How does a binder grip a surface where oily and charged groups sit side by side? This site, built mostly from loops, mixes a tryptophan, a proline and aliphatic side chains with acidic and basic ones. A partner has to cover nonpolar surface without leaving polar groups stripped of water and unpaired. The target is a thioredoxin, a thiol reductase from Halobacteriales, and the binder is a 119-residue nanobody. All structures and binding outcomes here are computed predictions, not measurements.

Target sequence: MSVSLMDFHADWCGPCKTQDPILDELKNDWGDRFDLEKVNVDEEQDVANEYQVRSLPTLIVENDDGVVERFVGVTQREDIEDALERAGA

Starting nanobody: EVQLQESGGGLVQAGGSLRLSCAASGRTDSIFFMGWFRQAPGKEREFVAEIEWSGGATYYADSVKGRFTISRDNAKNTVYLQMNSLKPEDTAVYYCAARENPYTIYLYWGQGTQVTVSS

Modelled complex:
Amino acid sequence: MSVSLMDFHADWCGPCKTQDPILDELKNDWGDRFDLEKVNVDEEQDVANEYQVRSLPTLIVENDDGVVERFVGVTQREDIEDALERAGA
Amino acid sequence: EVQLQESGGGLVQAGGSLRLSCAASGRTDSIFFMGWFRQAPGKEREFVAEIEWSGGATYYADSVKGRFTISRDNAKNTVYLQMNSLKPEDTAVYYCAARENPYTIYLYWGQGTQVTVSS
């Protein structure tokens, strides 16, 4: 089961800067258990539209079966970890 | 519903200046930020600058700091982009955009105005 965490962000997004170190530590600790994909919503508008992202930061946890969880706003590590485990990571 | 109309684009020599304008109409009471983006041929659209509508706080991309200034005239529902010390790399279609909340992405866009900087 492939598991990804999508991090939707933009250059103007102050709270995204608060989210970044949380994701960096998580990826460092979990390694290859999931893929971290960063999506700049102003550069990749079609991806943001596909996932209906309207607010930042937004995190989406996805596996081979589709979207498992969606978080809007700065999200704590524990909530992200729970979603990754539910996705099969 | 917010409508945005850019003006002021044109051809200018490197080192020159241009001033872009963007007039907002419709439900302008819903605007929280207005900003400028640009897109050169074959490149992705990039953020240039934004200004908070009521408070006037500004934020700039690193590539334009010190050369470009965003400003607003709330009475005219208009934002401006003063572009100084223009370089050929600044050649692009410039888009005005608006967002309704501090966390909402830019959803309202103008049609764009061409800026061409010749050497």
């Amino acid at each position: 089961m492939s598991v990804s965490l999508m991090d939707f962000h933009a250059d103007w997004c102050g709270p995204c800067k608060t989210q970044d170190p949380i994701l960096d530590e998580l990826k460092n600790d979990w390694g290859d258990r999931f893929d971290l994909e960063k999506v700049n919503v102003d550069e990749e508008q079609d991806v943001a539209n596909e996932y209906q992202v309207r607010s930042l930061p937004t995190l989406i946890v996805e596996n081979d079966d589709g979207v498992v969880e969606r978080f809007v706003g700065v999200t704590q590590r524990e909530d992200i970890e729970d979603a990754l485990e539910r996705a099969g990571a | 519903e917010v409508q945005l109309q850019e003006s002021g684009g044109g051809l200018v020599q490197a080192g020159g200046s241009l001033r872009l304008s963007c007039a907002a109409s419709g439900r302008t009471d819903s605007i929280f930020f207005m900003g400028w983006f640009r897109q050169a041929p074959g490149k992705e659209r990039e953020f240039v600058a934004e200004i908070e509508w009521s408070g006037g706080a500004t934020y700039y991309a690193d590539s334009v700091k010190g050369r470009f200034t965003i400003s607003r005239d709330n009475a005219k529902n208009t934002v401006y982009l003063q572009m100084n010390s223009l370089k050929p790399e600044d050649t692009a279609v410039y888009y005005c955009a608006a967002r309704e909340n501090p966390y909402t992405i830019y959803l309202y866009w103008g049609q764009g105005t061409q800026v061409t900087v010749s050497s």

Residues are numbered sequentially along each chain, not by an antibody scheme. In the binder's CDR3 loop, Y103 and I105 form backbone-to-backbone hydrogen bonds with target L56 and R54, respectively. Binder F47, Y59, R99, I105 and Y106 gather around target W12. Each mutant is made from, and compared with, the baseline, meaning the best design so far.

## Mutant 1: I105L

Is there any binding benefit from I105L? None: it is predicted to be a large liability. The binder's isoleucine lies against target W12, V41, R54 and L56. Leucine keeps the backbone bond to R54 but loses V41, while binder Y59 gains contact with target D11. The two side chains are isomers, so the cost probably comes from shape, with the branch moved further from the backbone.

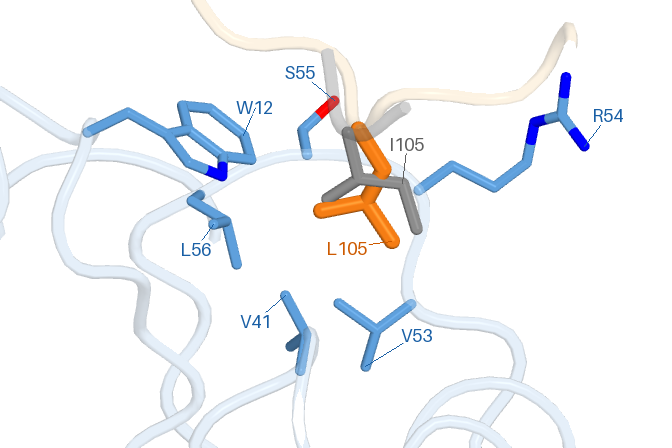
I105L beside target W12, V41, R54 and L56, with the old side chain gray, the new one orange and target residues blue. Only one of the repeated predictions is pictured each time, with dashes for its possible hydrogen bonds; some don't hold up in repeat predictions, and the text doesn't count them.

## Mutant 2: A57S

Were the binder to carry A57S, how would it fare? It is predicted to bind better, and it becomes the baseline. Serine adds a hydroxyl to CDR2, but neither residue stays in touch with the target, so the contacts do not explain the gain.

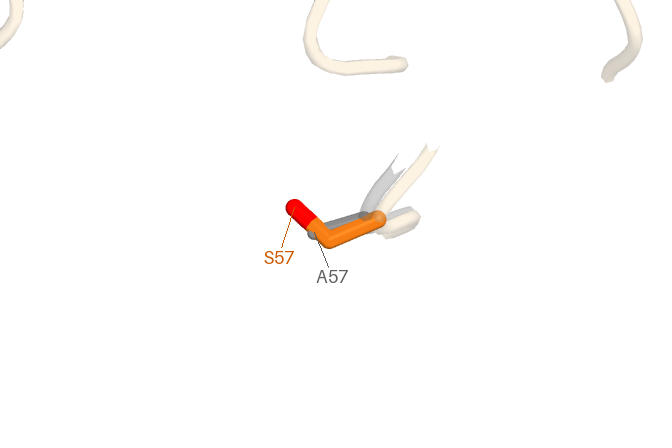
A57S, with no target residue near enough to draw.

## Mutant 3: I105L with S57 in place

Would you expect I105L to destabilise the complex on this new baseline? Yes, the modelled complex is strongly destabilised. Leucine again loses target V41, and binder Y59 again picks up target D11. This time the binder's framework also slips: F37, E44 and F47 lose contact with target D42, E43 and D11, respectively.

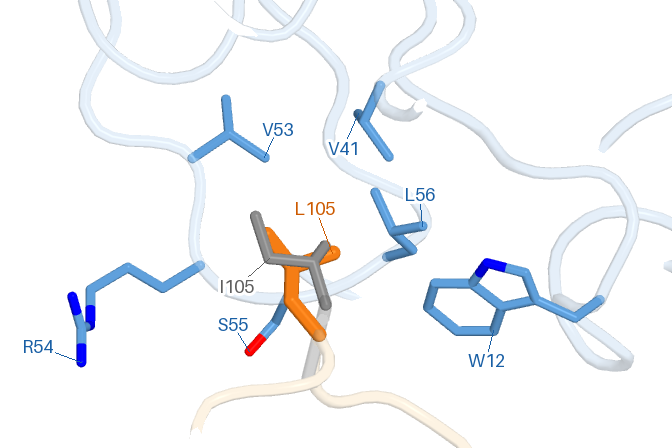
I105L among target W12, V41, R54 and L56.

## Mutant 4: P102E

How does P102E alter the interaction? It leaves predicted binding about the same, and the baseline stands. Proline and glutamate alike only graze target W12, which may be why this CDR3 position can trade a rigid ring for a flexible acid.

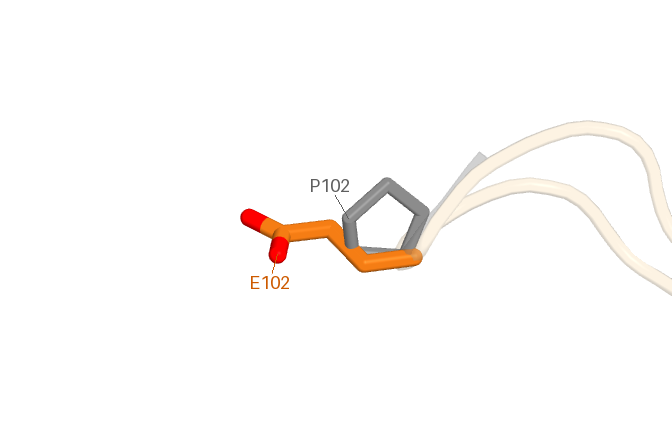
P102E, with no target residue within drawing distance.

## Mutant 5: Y106R

Does Y106R bring any binding benefit? No, it carries a heavy predicted penalty. The binder's tyrosine rests against target W12, whereas the arginine mutant cannot be placed reliably on the target. A plausible reading is that a flexible, charged chain is a poor substitute for an aromatic ring beside this tryptophan.

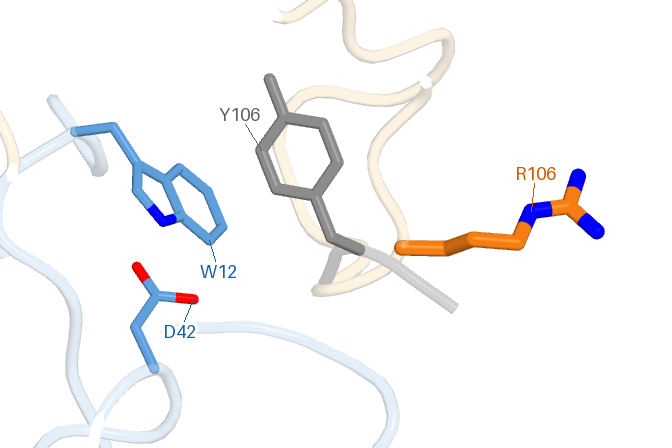
Y106R near target W12 and D42.

## Mutant 6: S30I

How would a binder carrying S30I compare with the baseline? It is predicted to be on par, and the mutation is not kept. Neither residue at this CDR1 position makes lasting contact with the target, so the added hydrophobic bulk presumably has nothing there to cover.

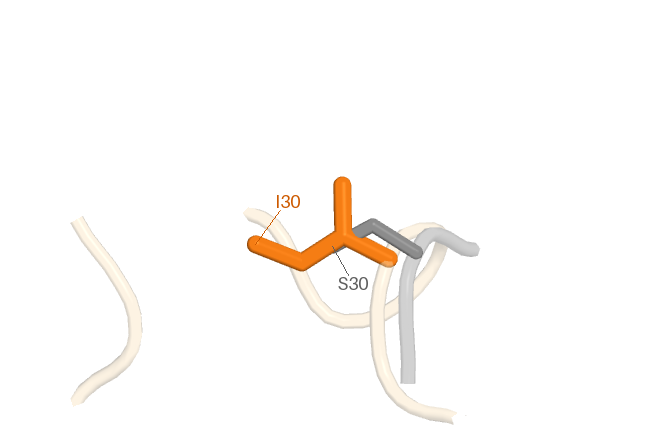
S30I, with no target residue close enough to show.

## Mutant 7: Y59F, I105V, Y106N

Should Y59F, I105V and Y106N together destabilise the complex? Yes, severely, according to the prediction, which settles on no dependable binding arrangement. All three original binder residues touch target W12. The mutations remove a hydroxyl, shorten an aliphatic chain and replace a ring with a small amide. That probably thins the cover around W12, though no single mutation can be blamed.

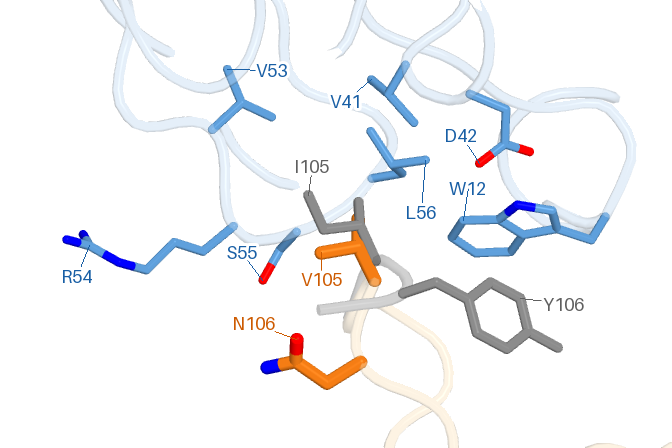
I105V and Y106N with target W12, V41, D42, R54 and L56.

## Mutant 8: F32D, P102E, T104S

What do F32D, P102E and T104S do to the interaction? They are predicted to enhance it, and all three join A57S in the baseline. Binder E102 now lies against target P15, where the proline only brushed W12. Binder position 32 still has no stable contact, and S104 skims target W12, R54 and S55 as threonine did. Elsewhere, binder Y59 replaces F47 in packing against target D11, and binder I105 loses target V41.

P102E alone made little difference, so the gain cannot be assigned to its new contact. Losing V41 is also compatible with improvement, which suggests that this loss is not the whole explanation for I105L.

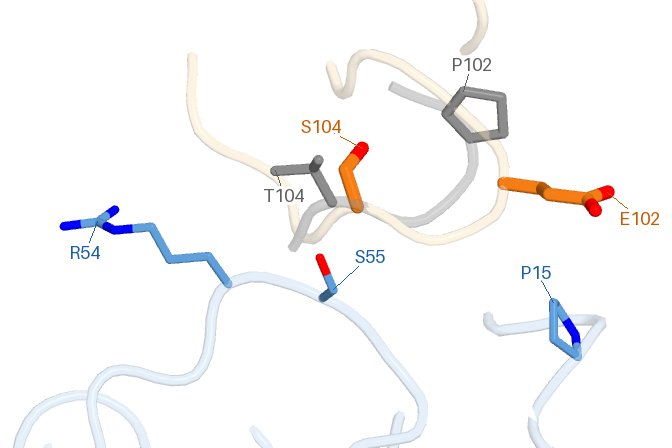
T104S and P102E beside target P15, R54 and S55.

## Mutant 9: E102D, S104G, L107F

Is anything gained from E102D, S104G and L107F? No, together they are a large predicted liability. The shorter aspartate no longer reaches target P15, and binder Y59 stops packing against target D11. Glycine keeps serine's glancing contacts, while phenylalanine leans on target R54, which leucine hardly reached. Lost packing or a floppier CDR3 may outweigh that addition, but the effects cannot be separated.

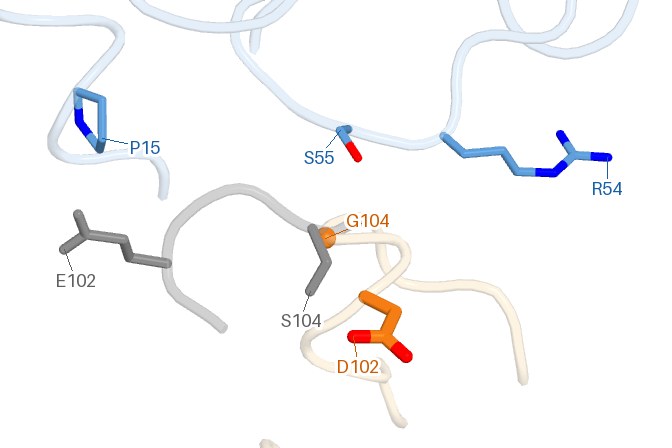
S104G and E102D beside target P15, R54 and S55.

## Mutant 10: Y59W, S104Y, I105P

Were the binder to carry Y59W, S104Y and I105P, how would it fare? Far worse than the baseline, by prediction, and with no trustworthy placement on the target. Proline lacks an amide hydrogen and restricts the backbone, so it could disrupt the pairing of binder position 105 with target R54. The larger rings might also crowd the area around target D11 and W12.

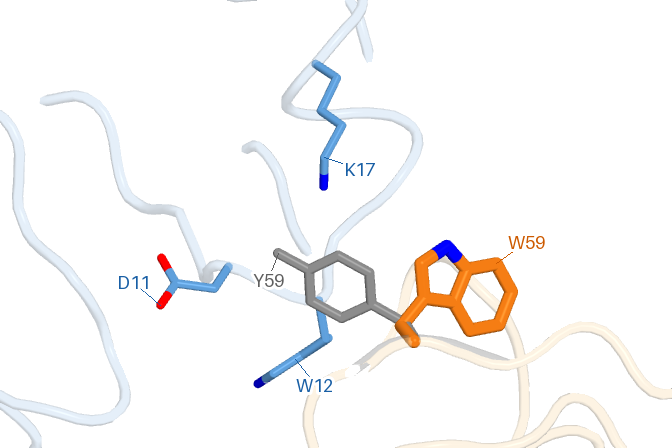
Y59W near target D11, W12 and K17, with the mutant laid onto the earlier design's pose.

## Mutant 11: Y59N, S104L, Y106K

Would you expect Y59N, S104L and Y106K to destabilise the complex? Yes, computed stability falls sharply, and the binder's position becomes uncertain. In the baseline, binder Y59 hydrogen-bonds to the backbone of target D11, and both tyrosines touch target W12. Replacing their rings with polar chains is a likely cause, although the bulkier residue at 104 may contribute.

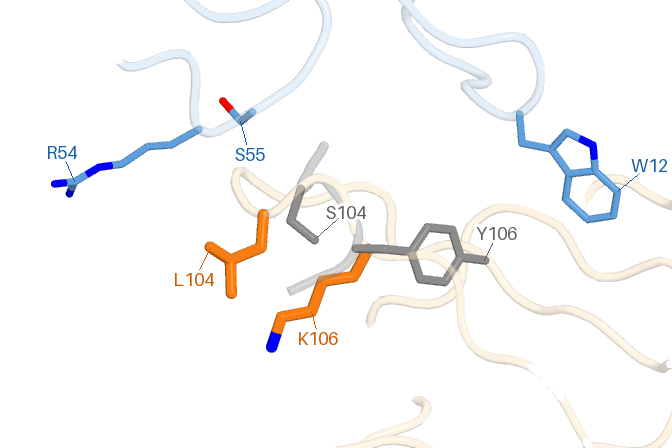
S104L and Y106K with target W12, R54 and S55.

## Mutant 12: Y59S, Y103L, L107R

How do Y59S, Y103L and L107R change the interaction? It is predicted to be greatly diminished, and no clear binding mode emerges. The binder gives up the ring that meets target D11 and W12 and the ring that meets target P15. It also puts a positive charge where it could repel target R54. Any of these might matter.

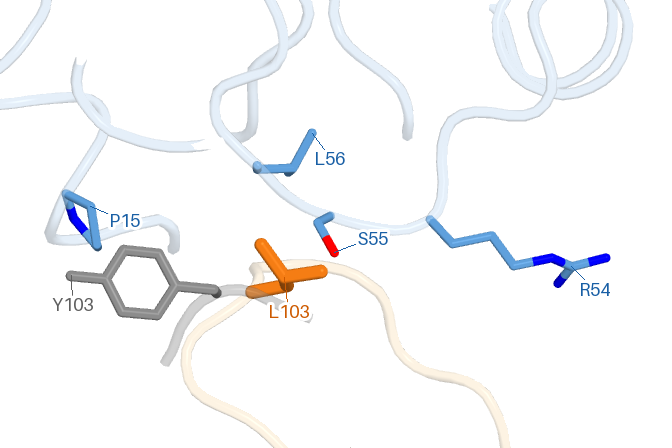
Y103L near target P15, R54, S55 and L56, with the mutant overlaid on the earlier design's pose.

## Mutant 13: Y103F, S104Y, Y106R

Do Y103F, S104Y and Y106R offer any binding benefit? None: predicted binding is far poorer, and the geometry of the complex is unresolved. Y106R, which removes a ring from beside target W12, was damaging by itself on an earlier baseline and could suffice here. Little can therefore be learned about the hydroxyl of binder Y103 or about bulk at 104.

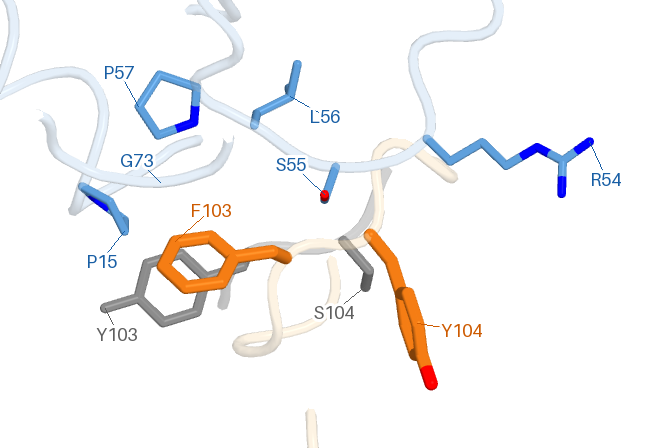
Y103F and S104Y with target P15, R54, S55, L56, P57 and G73.

## Mutant 14: I105Y

How would the binder fare with I105Y? It is expected to bind far worse than the baseline. Tyrosine reaches target V41 and still touches R54 and L56, but it loses both W12 and the backbone hydrogen bond to R54. The long ring seems unable to fit while the two backbones stay paired.

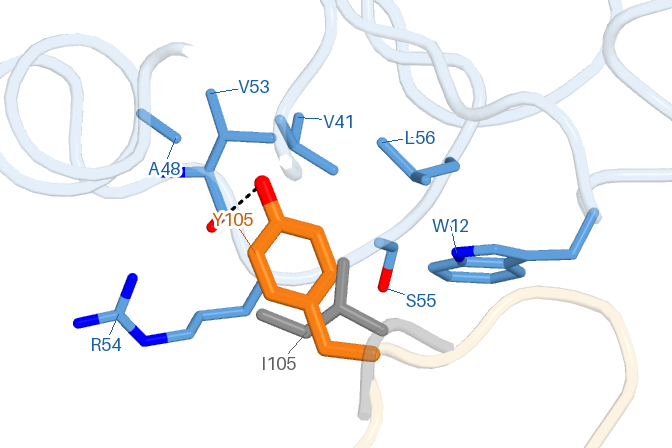
I105Y among target W12, V41, A48, R54 and L56.

## Mutant 15: R99M, I105N, L107A

Are R99M, I105N and L107A likely to destabilise the complex? Yes, the predicted loss is large, and the binder finds no well-defined seat. Binder R99 had lain against target W12, and L107 had just brushed target R54. Asparagine puts a polar amide where I105 met the nonpolar side chains of target W12 and L56. That is probably costly, though the other mutations may share responsibility.

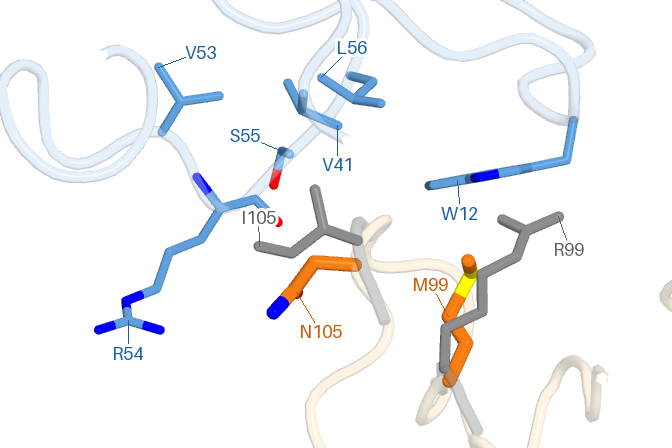
I105N and R99M near target W12, V41, R54 and L56, with the mutant placed on the earlier design's pose.

## Mutant 16: R99F, S104F, I105L

What effect do R99F, S104F and I105L have on the interaction? The modelled interaction is much weaker, with a structure too uncertain for contacts to be read. I105L was already harmful alone, so the phenylalanines cannot be judged separately. Adding their rings near target W12 and R54 does not rescue it.

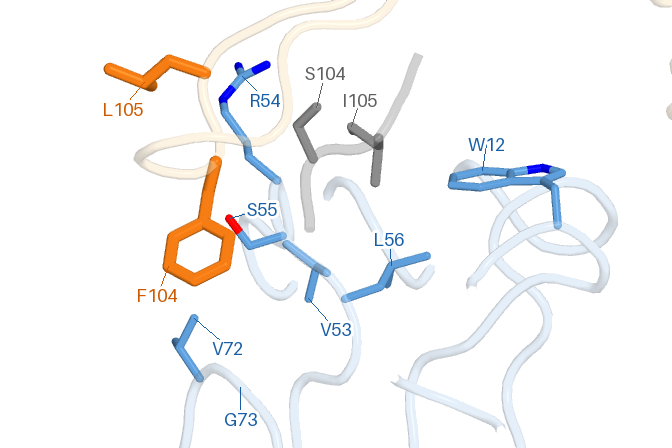
S104F and I105L near target W12, R54, L56, V72 and G73, with the mutant superimposed on the earlier design's pose.

## Mutant 17: I105F

Is there any binding benefit from I105F? No, it is a major predicted liability. Phenylalanine keeps the backbone bond to target R54 and spreads onto V41, V53 and S55, while binder R99 gains a hydrogen bond to the backbone of target W12. Yet position 105 loses its own contact with W12, as it did with tyrosine. A close fit there appears to matter more than a wider footprint.

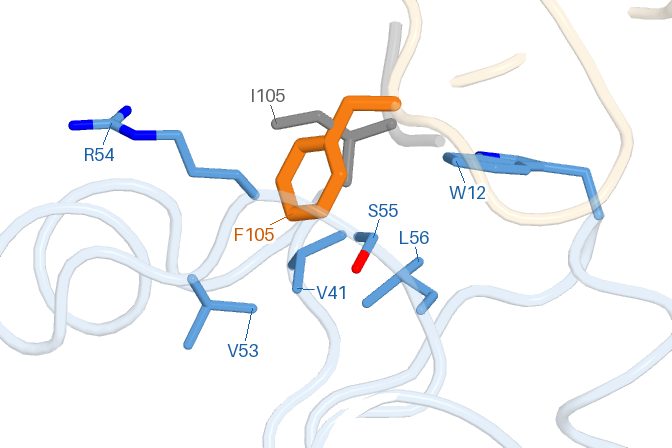
I105F among target W12, V41, V53, R54, S55 and L56.

## The overall best design

Mutant 8 is the best design, carrying F32D, A57S, P102E and T104S. It is predicted to bind far better than the starting nanobody, and its interface is modelled with confidence.

Final sequence: EVQLQESGGGLVQAGGSLRLSCAASGRTDSIDFMGWFRQAPGKEREFVAEIEWSGGSTYYADSVKGRFTISRDNAKNTVYLQMNSLKPEDTAVYYCAARENEYSIYLYWGQGTQVTVSS

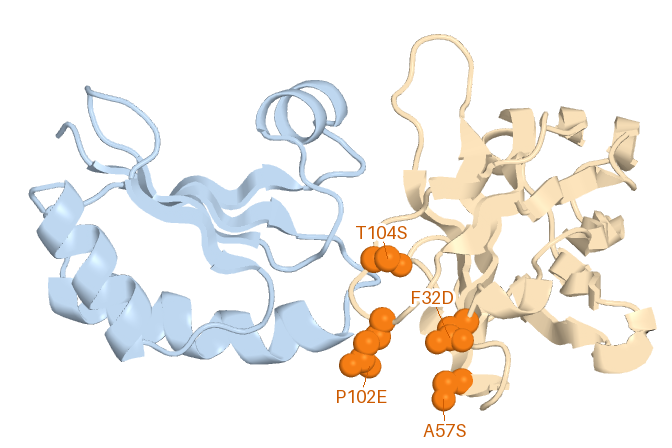
The whole final complex, with the target pale blue, the binder pale orange and the side chains that differ from the start as orange spheres.

## What this target wants

The predictions favor a binder that surrounds target W12 and pairs its CDR3 backbone with target R54 and L56. The clearest preference is for isoleucine at binder position 105, apparently for its exact size and shape, since leucine, phenylalanine and tyrosine each do much worse. At 106, tyrosine is strongly favored over arginine.

They also favor keeping binder Y59 against target D11 and W12, binder R99 against W12, and binder Y103 against target P15, although these were changed only in combinations. Binder F37, E44 and F47 add framework contacts whose importance is untested, with E44 sitting near the like charge of target E43.

The predicted gains come from small polar or acidic residues outside this core: serine at binder position 57, and D32, E102 and S104 as a set. On this evidence, avoid reshaping position 105, removing the rings around target W12, or assuming that more hydrophobic bulk will mean better predicted binding.